# Nanobody variants against a STAS/SEC14 domain-containing protein

A tryptophan on a helix, beside a β-strand and among several acidic side chains, marked the binding site on the target, a STAS/SEC14 domain-containing protein from Acetobacteraceae. All structures and binding outcomes described here were computed, and none was measured experimentally.

Target sequence: MSLLLVSHDQDTPGAQLLEDAVWQLAESHLTLPGSLIVESAVSAHYLLEHLRGALRRAGREGTLLITPIASAEWAGLSAEAEAWIRSRIA

Starting nanobody sequence: QVQLQESGGGLVQPGGSLRLSCAASGFILSDYDMSWVRQAPGEGREWVSFISSGGDKIYYADSVKGRFTIARDNVKNTLYLLMDSLKSDDTAVYYCAKYNVIGTLARRDYWGQGTQVTVSS

The two are predicted to dock like this:
Amino acid sequence: MSLLLVSHDQDTPGAQLLEDAVWQLAESHLTLPGSLIVESAVSAHYLLEHLRGALRRAGREGTLLITPIASAEWAGLSAEAEAWIRSRIA
Amino acid sequence: QVQLQESGGGLVQPGGSLRLSCAASGFILSDYDMSWVRQAPGEGREWVSFISSGGDKIYYADSVKGRFTIARDNVKNTLYLLMDSLKSDDTAVYYCAKYNVIGTLARRDYWGQGTQVTVSS
């Protein structure tokens, strides 16, 4: 399992489509404005194609950028989100 | 408190059918998104099906579409997976998973031991 950061430019309905598609692959995820952090058993490439497919089936276009993250710094996360990241990123 | 008990698995021949049950206690099933997830020996977990808390969103993995049906009985607080046209590739331990959403964080939580489905060759 690894953490993947997904950055996108979707509006609210498009972001929901991405979240729904993430549920098909991920054990957990954190939603941030314009992005998702996904606990993934699949590669960034596989996740990218999966999400592109979800957008395409809905007749949508847009930007997706996916990168693994091995470390991160943050401010303003809830206690639950912080604990989640700490336990997975190490 | 939160408990999930999977049952209904067994040994079946290819083409056979099973109905899996997931009895929930300690929470109201229809308040949460739920999934069935399976795991074959030595493999990672594979998502199978999803039902939203409202029952208005239902999804299936491509590998099971047209063969499996997720259903929910709110009176019995039980989730079901009706499996038809079973294949050897369906052999796995099946778990129901409760989605836990706290603010922006979402996770699938597993509280049961699963139920074994074996499709004999």

Residues were numbered sequentially, without an antibody numbering scheme. In the starting model, the nanobody's CDR3 loop ran along the target strand from Glu27 to Thr31 and touched the tryptophan, Trp23, while CDR2 reached target Asp20. Each design introduced substitutions into the baseline, the best nanobody up to that point.

## The CDR3 strand and its flanks

Design 1 carried Arg107→Trp + Arg108→Val. Binder Arg107 had rested against target Ser28, while Arg108 had hydrogen-bonded to the backbone of target Ala26 and held Glu27 through packing, backbone pairing and a salt bridge. According to the prediction, this variant bound far worse than the baseline. No reliable pose emerged, so contacts could not explain the loss or assign it to either substitution.

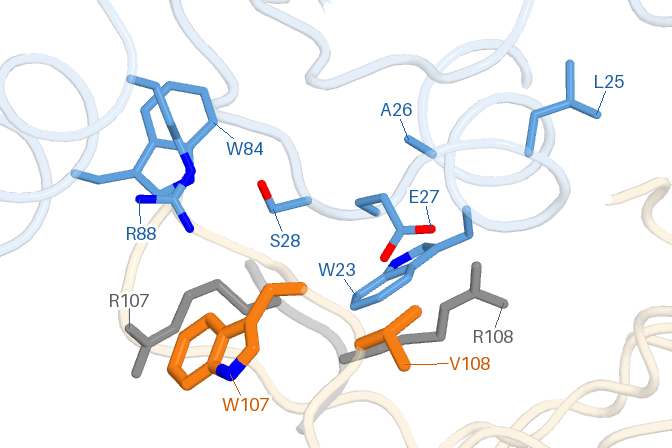
Arg107→Trp + Arg108→Val, with old side chains in gray, new ones in orange and target residues, including Ala26, Glu27 and Ser28, in blue. Each close-up shows one of several predicted models, with close polar atoms joined by dashes; the text follows the consensus of the predictions, so the two can differ.

Design 2, Tyr59→Met + Arg107→Asn, replaced a CDR2 hydrogen-bond partner of target Asp20 and the arginine beside target Ser28. With these substitutions in place, the target was predicted to be engaged far less well. The nanobody could not be placed with confidence. Methionine lacks the tyrosine hydroxyl, which may have contributed.

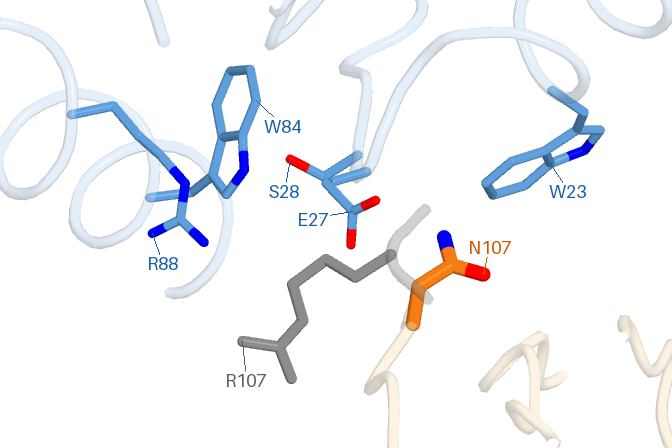
Arg107→Asn, laid onto the baseline pose, near target Glu27 and Ser28.

In design 3, Tyr99→Leu + Arg108→Tyr altered the residue lying against target Trp23 and the arginine bonded to target Ala26 and Glu27. The variant likely ranked far below the baseline as a binder. Its contacts were uncertain, although leucine plausibly met the tryptophan less well than an aromatic ring had.

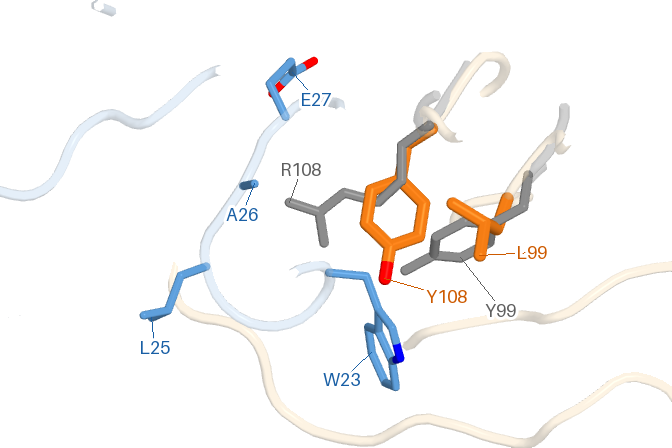
Tyr99→Leu + Arg108→Tyr with target Trp23, Leu25, Ala26 and Glu27.

Design 4 combined Leu105→Val + Ala106→Arg. The leucine had touched target Glu80 and Trp84, and the alanine had sat against target Trp23 while pairing with the backbone of His29. Predicted binding was impaired. Binder Arg106 kept the alanine's contacts and added others, including salt bridges to target Glu19 and Asp20, but Val105 reached only target Trp84. The added contacts apparently did not offset the shorter side chain at 105 or the cost of accommodating arginine.

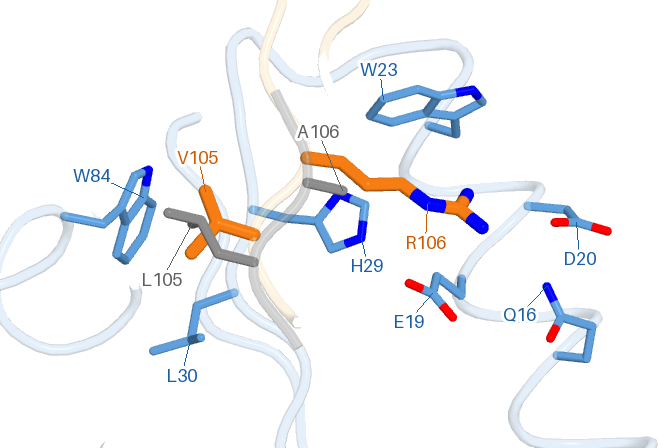
Leu105→Val + Ala106→Arg with target Glu19, Asp20, Trp23, His29 and Trp84.

Design 5, Arg107→Lys + Arg108→Phe, changed the adjacent arginines that faced target Ala26, Glu27 and Ser28. The prediction had it binding far worse than the baseline, and its pose was unreliable. Because lysine preserved the charge at 107, the ring at 108 was a reasonable suspect, as in design 3, though neither design isolated it.

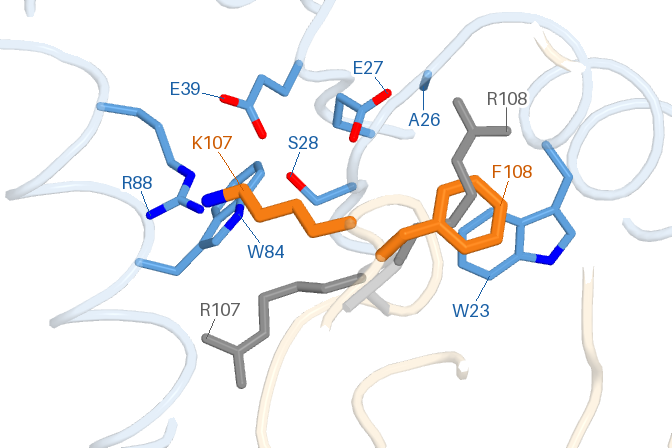
Arg107→Lys + Arg108→Phe, laid onto the baseline pose, near target Ala26, Glu27 and Ser28.

## The surroundings of target Trp23 and Glu27

Design 6 carried Phe50→Tyr + Tyr110→Phe. Binder Phe50 in CDR2 had only grazed target Trp23, whereas Tyr110 in CDR3 had both leaned on and hydrogen-bonded to target Glu27. With this pair in place, modelled engagement was weaker than for the baseline. No dependable pose was obtained. Either removing the hydroxyl at 110 or adding one at 50 could have been responsible.

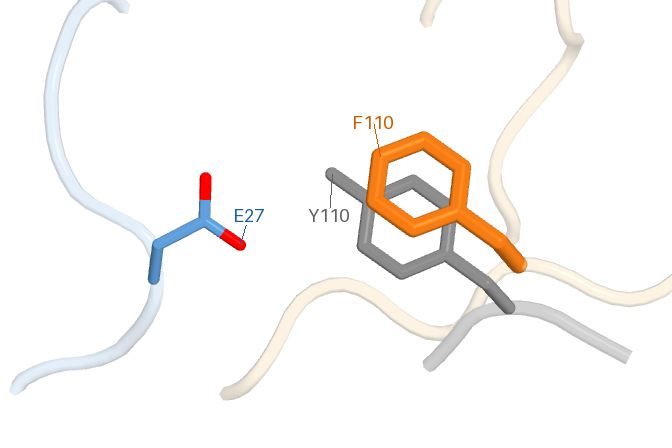
Tyr110→Phe beside target Glu27.

Design 7, Asp33→Pro + Arg107→Trp, changed a CDR1 residue with no consistent target contact and the arginine on target Ser28. It likely ranked above the baseline as a binder, and both substitutions were carried forward. Trp107 still lay against target Ser28, while binder Thr104 gained a hydrogen bond to the backbone of target Thr31 and binder Ala106 gained packing against target His29. This suggested a better-seated CDR3. Proline may also have stiffened CDR1 or helped by removing a negative charge near an acidic surface.

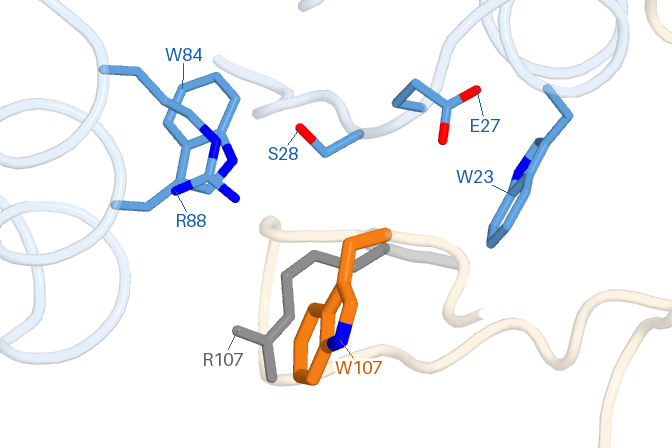
Arg107→Trp with target Trp23, Glu27, Ser28, Trp84 and Arg88.

In design 8, Trp107→His + Tyr110→His replaced the rings touching target Ser28 and Glu27, respectively. Computed binding was impaired relative to the new baseline. His107 stayed on target Ser28 and binder Pro33 reached target Trp23, but His110 made no consistent contact and binder Ala106 lost its packing against target His29. The smaller rings may have supported the loop less well.

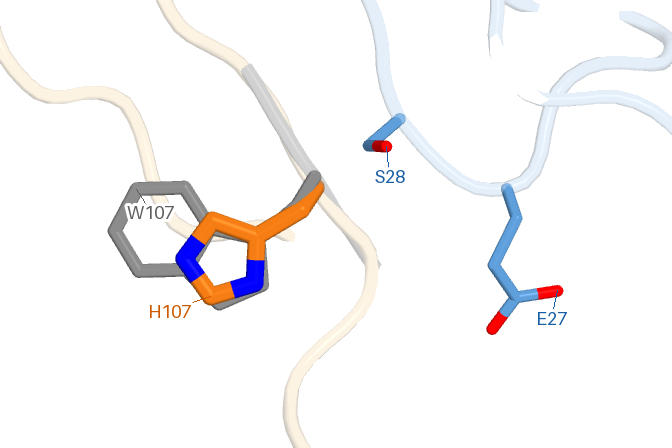
Trp107→His beside target Glu27 and Ser28.

Design 9 carried Ile102→Val + Arg108→Ile, affecting a contact with target Glu80 and the arginine's bonds to target Ala26 and Glu27. According to the prediction, it bound better than the baseline, which it replaced. Val102 still touched target Glu80, and Ile108 kept the backbone pairing and packing with target Glu27. Binder Pro33, Trp47 and Lys57 gained packing against target Trp23, Leu25 and Asp20, respectively. Closer fit apparently outweighed the loss of the arginine's side-chain bonds, of binder Tyr110's hold on target Glu27, and of a hydrogen bond from binder Tyr99 to the target Trp23 backbone.

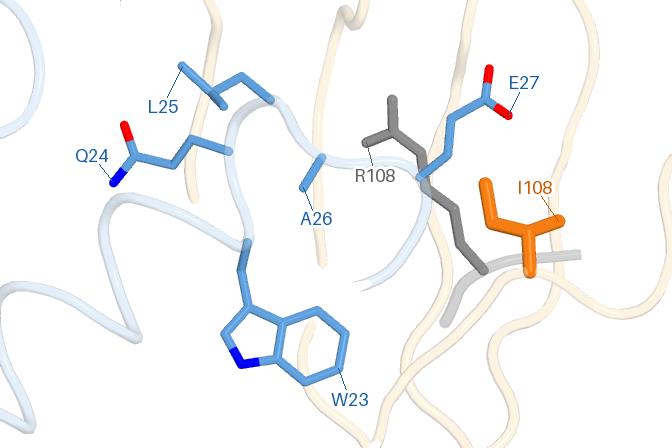
Arg108→Ile with target residues Trp23 through Glu27.

Design 10, Phe50→Val + Tyr99→Ser, exchanged two rings that by then both rested on target Trp23. With these substitutions, the target was expected to be engaged far less well. No trustworthy pose resulted, but the smaller side chains probably left the tryptophan poorly covered.

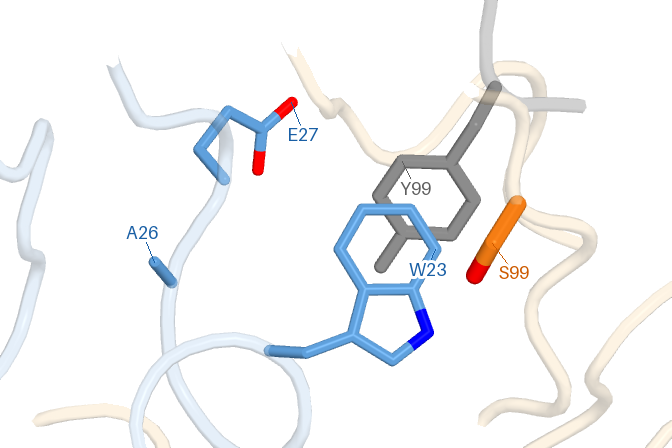
Tyr99→Ser with target Trp23, Ala26 and Glu27.

## Contacts with the target helices

Design 11 combined Lys57→Tyr + Val102→Tyr. The CDR2 lysine had formed a salt bridge with target Asp20, and the valine had touched target Glu80. This nanobody likely ranked far below the baseline, and its placement was uncertain. Loss of the charge pair and excess bulk at 102 were both plausible causes.

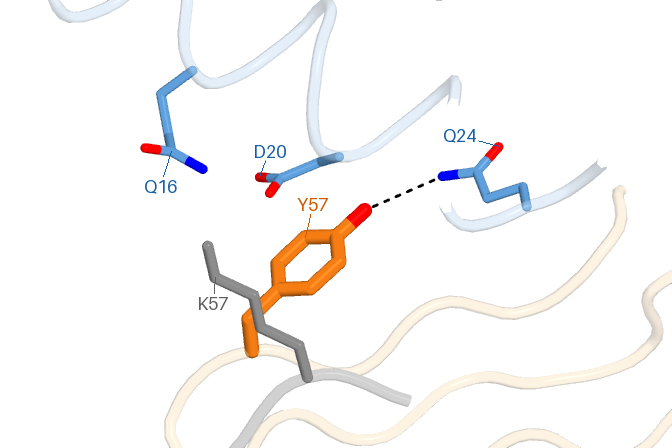
Lys57→Tyr with target Gln16, Asp20 and Gln24.

In design 12, Phe50→Ile + Leu105→Gln changed a ring on target Trp23 and the leucine lodged among target Leu30, Glu80 and Trp84. Predicted binding was severely impaired, and the new contacts could not be defined. A polar amide would be expected to suit that largely hydrophobic recess poorly, although the missing ring may also have mattered.

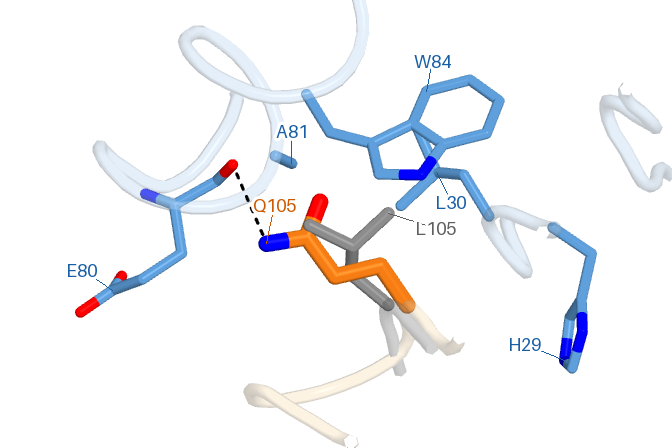
Leu105→Gln with target Leu30, Glu80, Ala81 and Trp84.

Design 13, Val102→Pro + Trp107→Arg, altered the contact with target Glu80 and restored the starting residue beside target Ser28. The prediction indicated far worse binding than the baseline, without a dependable pose. Proline may have distorted CDR3, and the reversion may have undone part of the gain in design 7.

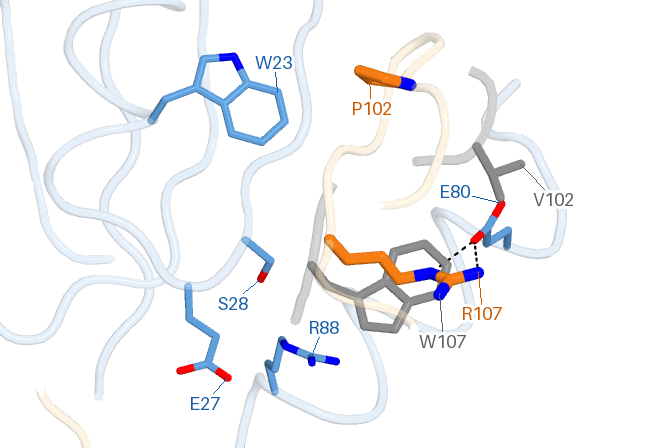
Val102→Pro + Trp107→Arg with target Ser28, Glu80 and Arg88.

Design 14 carried Leu105→Val + Ala106→Tyr. The leucine had contacted target Leu30, Glu80 and Trp84, and the alanine had fitted against target Trp23 and His29. With both replaced, modelled engagement was far weaker, and the geometry was unresolved. As in design 4, shortening residue 105 while enlarging 106 appeared to mismatch the surface.

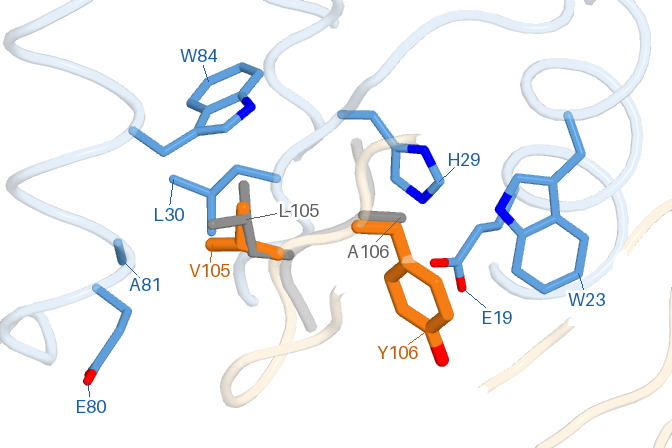
Leu105→Val + Ala106→Tyr with target Trp23, His29, Leu30 and Trp84.

In design 15, Phe50→Val + Tyr99→Arg again replaced both rings adjoining target Trp23. The variant likely ranked far below the baseline as a binder. It gave no reliable pose, and a long cationic side chain at 99 seemingly could not make up for the missing aromatic pair.

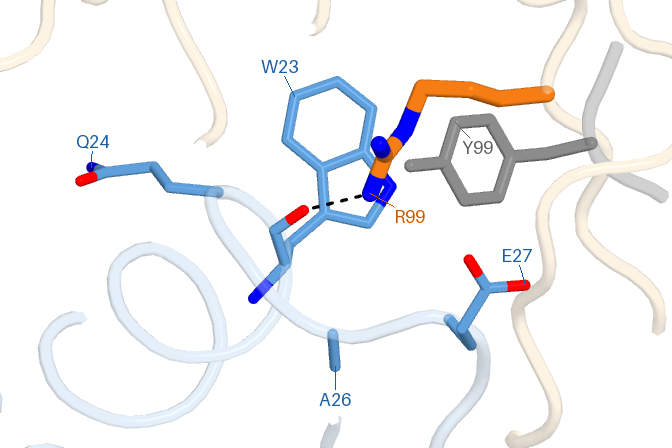
Tyr99→Arg with target Trp23, Gln24, Ala26 and Glu27.

Design 16, Val102→Glu + Leu105→Tyr, changed both residues touching target Glu80, of which the leucine also met target Leu30 and Trp84. Computed binding was greatly impaired. The contacts were uncertain, but glutamate may have been repelled by target Glu80, and tyrosine may have been too large for the recess.

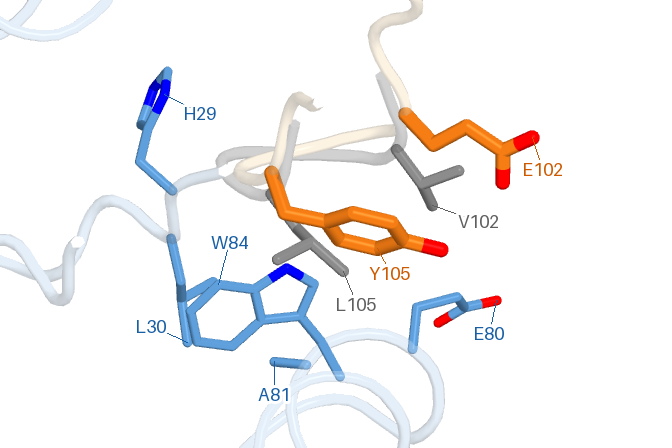
Val102→Glu + Leu105→Tyr with target Leu30, Glu80, Ala81 and Trp84.

## CDR2 and the base of CDR3

Design 17 combined Ser52→Asn + Ile108→Val. The CDR2 serine had made no lasting target contact, and the isoleucine had lain against target Glu27 and paired with its backbone. According to the prediction, this variant bound far better, and it became the baseline. Val108 made the same contacts as isoleucine and Asn52 made no steady ones, so the contacts did not explain the gain.

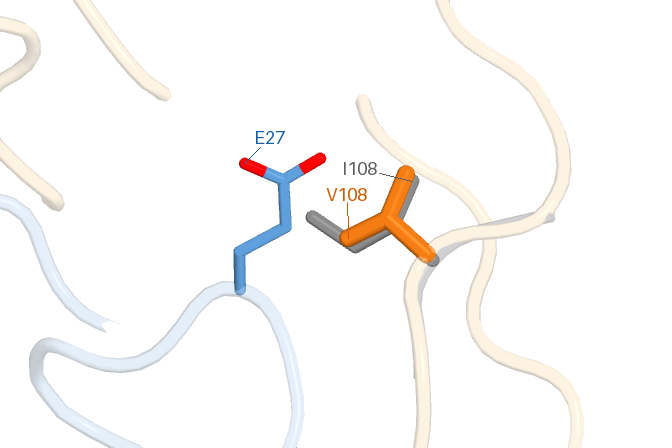
Ile108→Val beside target Glu27.

Design 18, Phe50→Tyr + Tyr59→Val, altered the ring on target Trp23 and the one spanning target Asp20 and Gln24. With these in place, the target was predicted to be engaged far less well. Tyr50 stayed on target Trp23, but Val59 reached only Gln24, and binder Val101 and Trp111 lost contact with target Trp23 and Glu27, respectively. The shorter residue at 59 or the added hydroxyl at 50 may have shifted the nanobody.

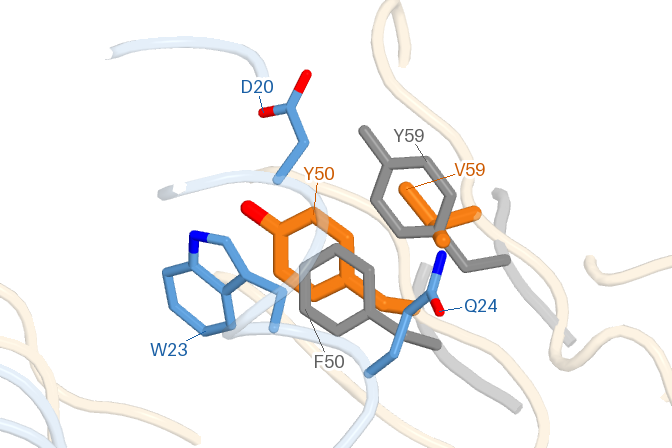
Phe50→Tyr + Tyr59→Val with target Asp20, Trp23 and Gln24.

## The interface as a whole

Design 17 ranked best overall, with a confidently modelled interface and far better predicted binding than the start. It carried Asp33→Pro + Ser52→Asn + Ile102→Val + Arg107→Trp + Arg108→Val.

Final nanobody sequence: QVQLQESGGGLVQPGGSLRLSCAASGFILSDYPMSWVRQAPGEGREWVSFINSGGDKIYYADSVKGRFTIARDNVKNTLYLLMDSLKSDDTAVYYCAKYNVVGTLAWVDYWGQGTQVTVSS

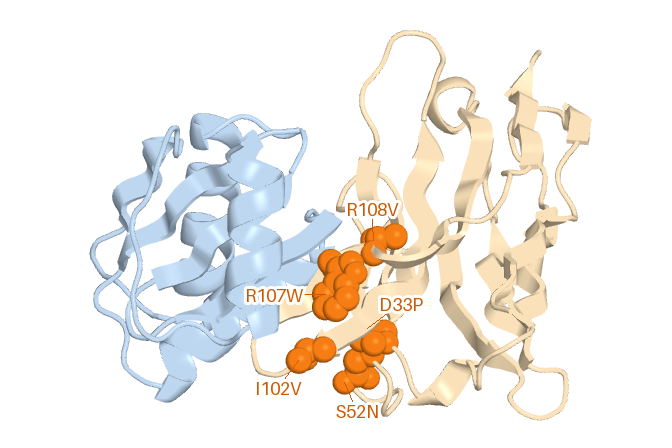
The final complex, with the target in pale blue, the nanobody in pale orange and side chains that differ from the start as orange spheres.

The predictions favored a CDR3 that paired with the target strand through its backbone, joining binder Thr104, Ala106 and Val108 to target Thr31, His29 and Glu27. Around target Trp23, they favored aromatic Phe50 and Tyr99 with compact Pro33, Val101 and Ala106. Leucine at binder position 105 suited the recess by target Leu30 and Trp84, with a small branched residue at 102. Binder Lys57 and Tyr59 supplied a positive charge and a ring at target Asp20, while framework Arg45, Trp47 and Trp111 met target Glu27.

Tryptophan at binder position 107 and valine at 108 were favored only in context, since the same pair ranked far worse in the starting nanobody. Additional salt bridges did not guarantee better predicted binding, and the one from position 108 was dispensable.

Because substitutions came in pairs, individual preferences remained inferences. With that caveat, the predictions argued against removing the binder's rings at 50, 59 and 99 or its charge at 57, enlarging 106, making 105 shorter, polar or aromatic, placing a ring at 108, or putting tyrosine, proline or glutamate at 102.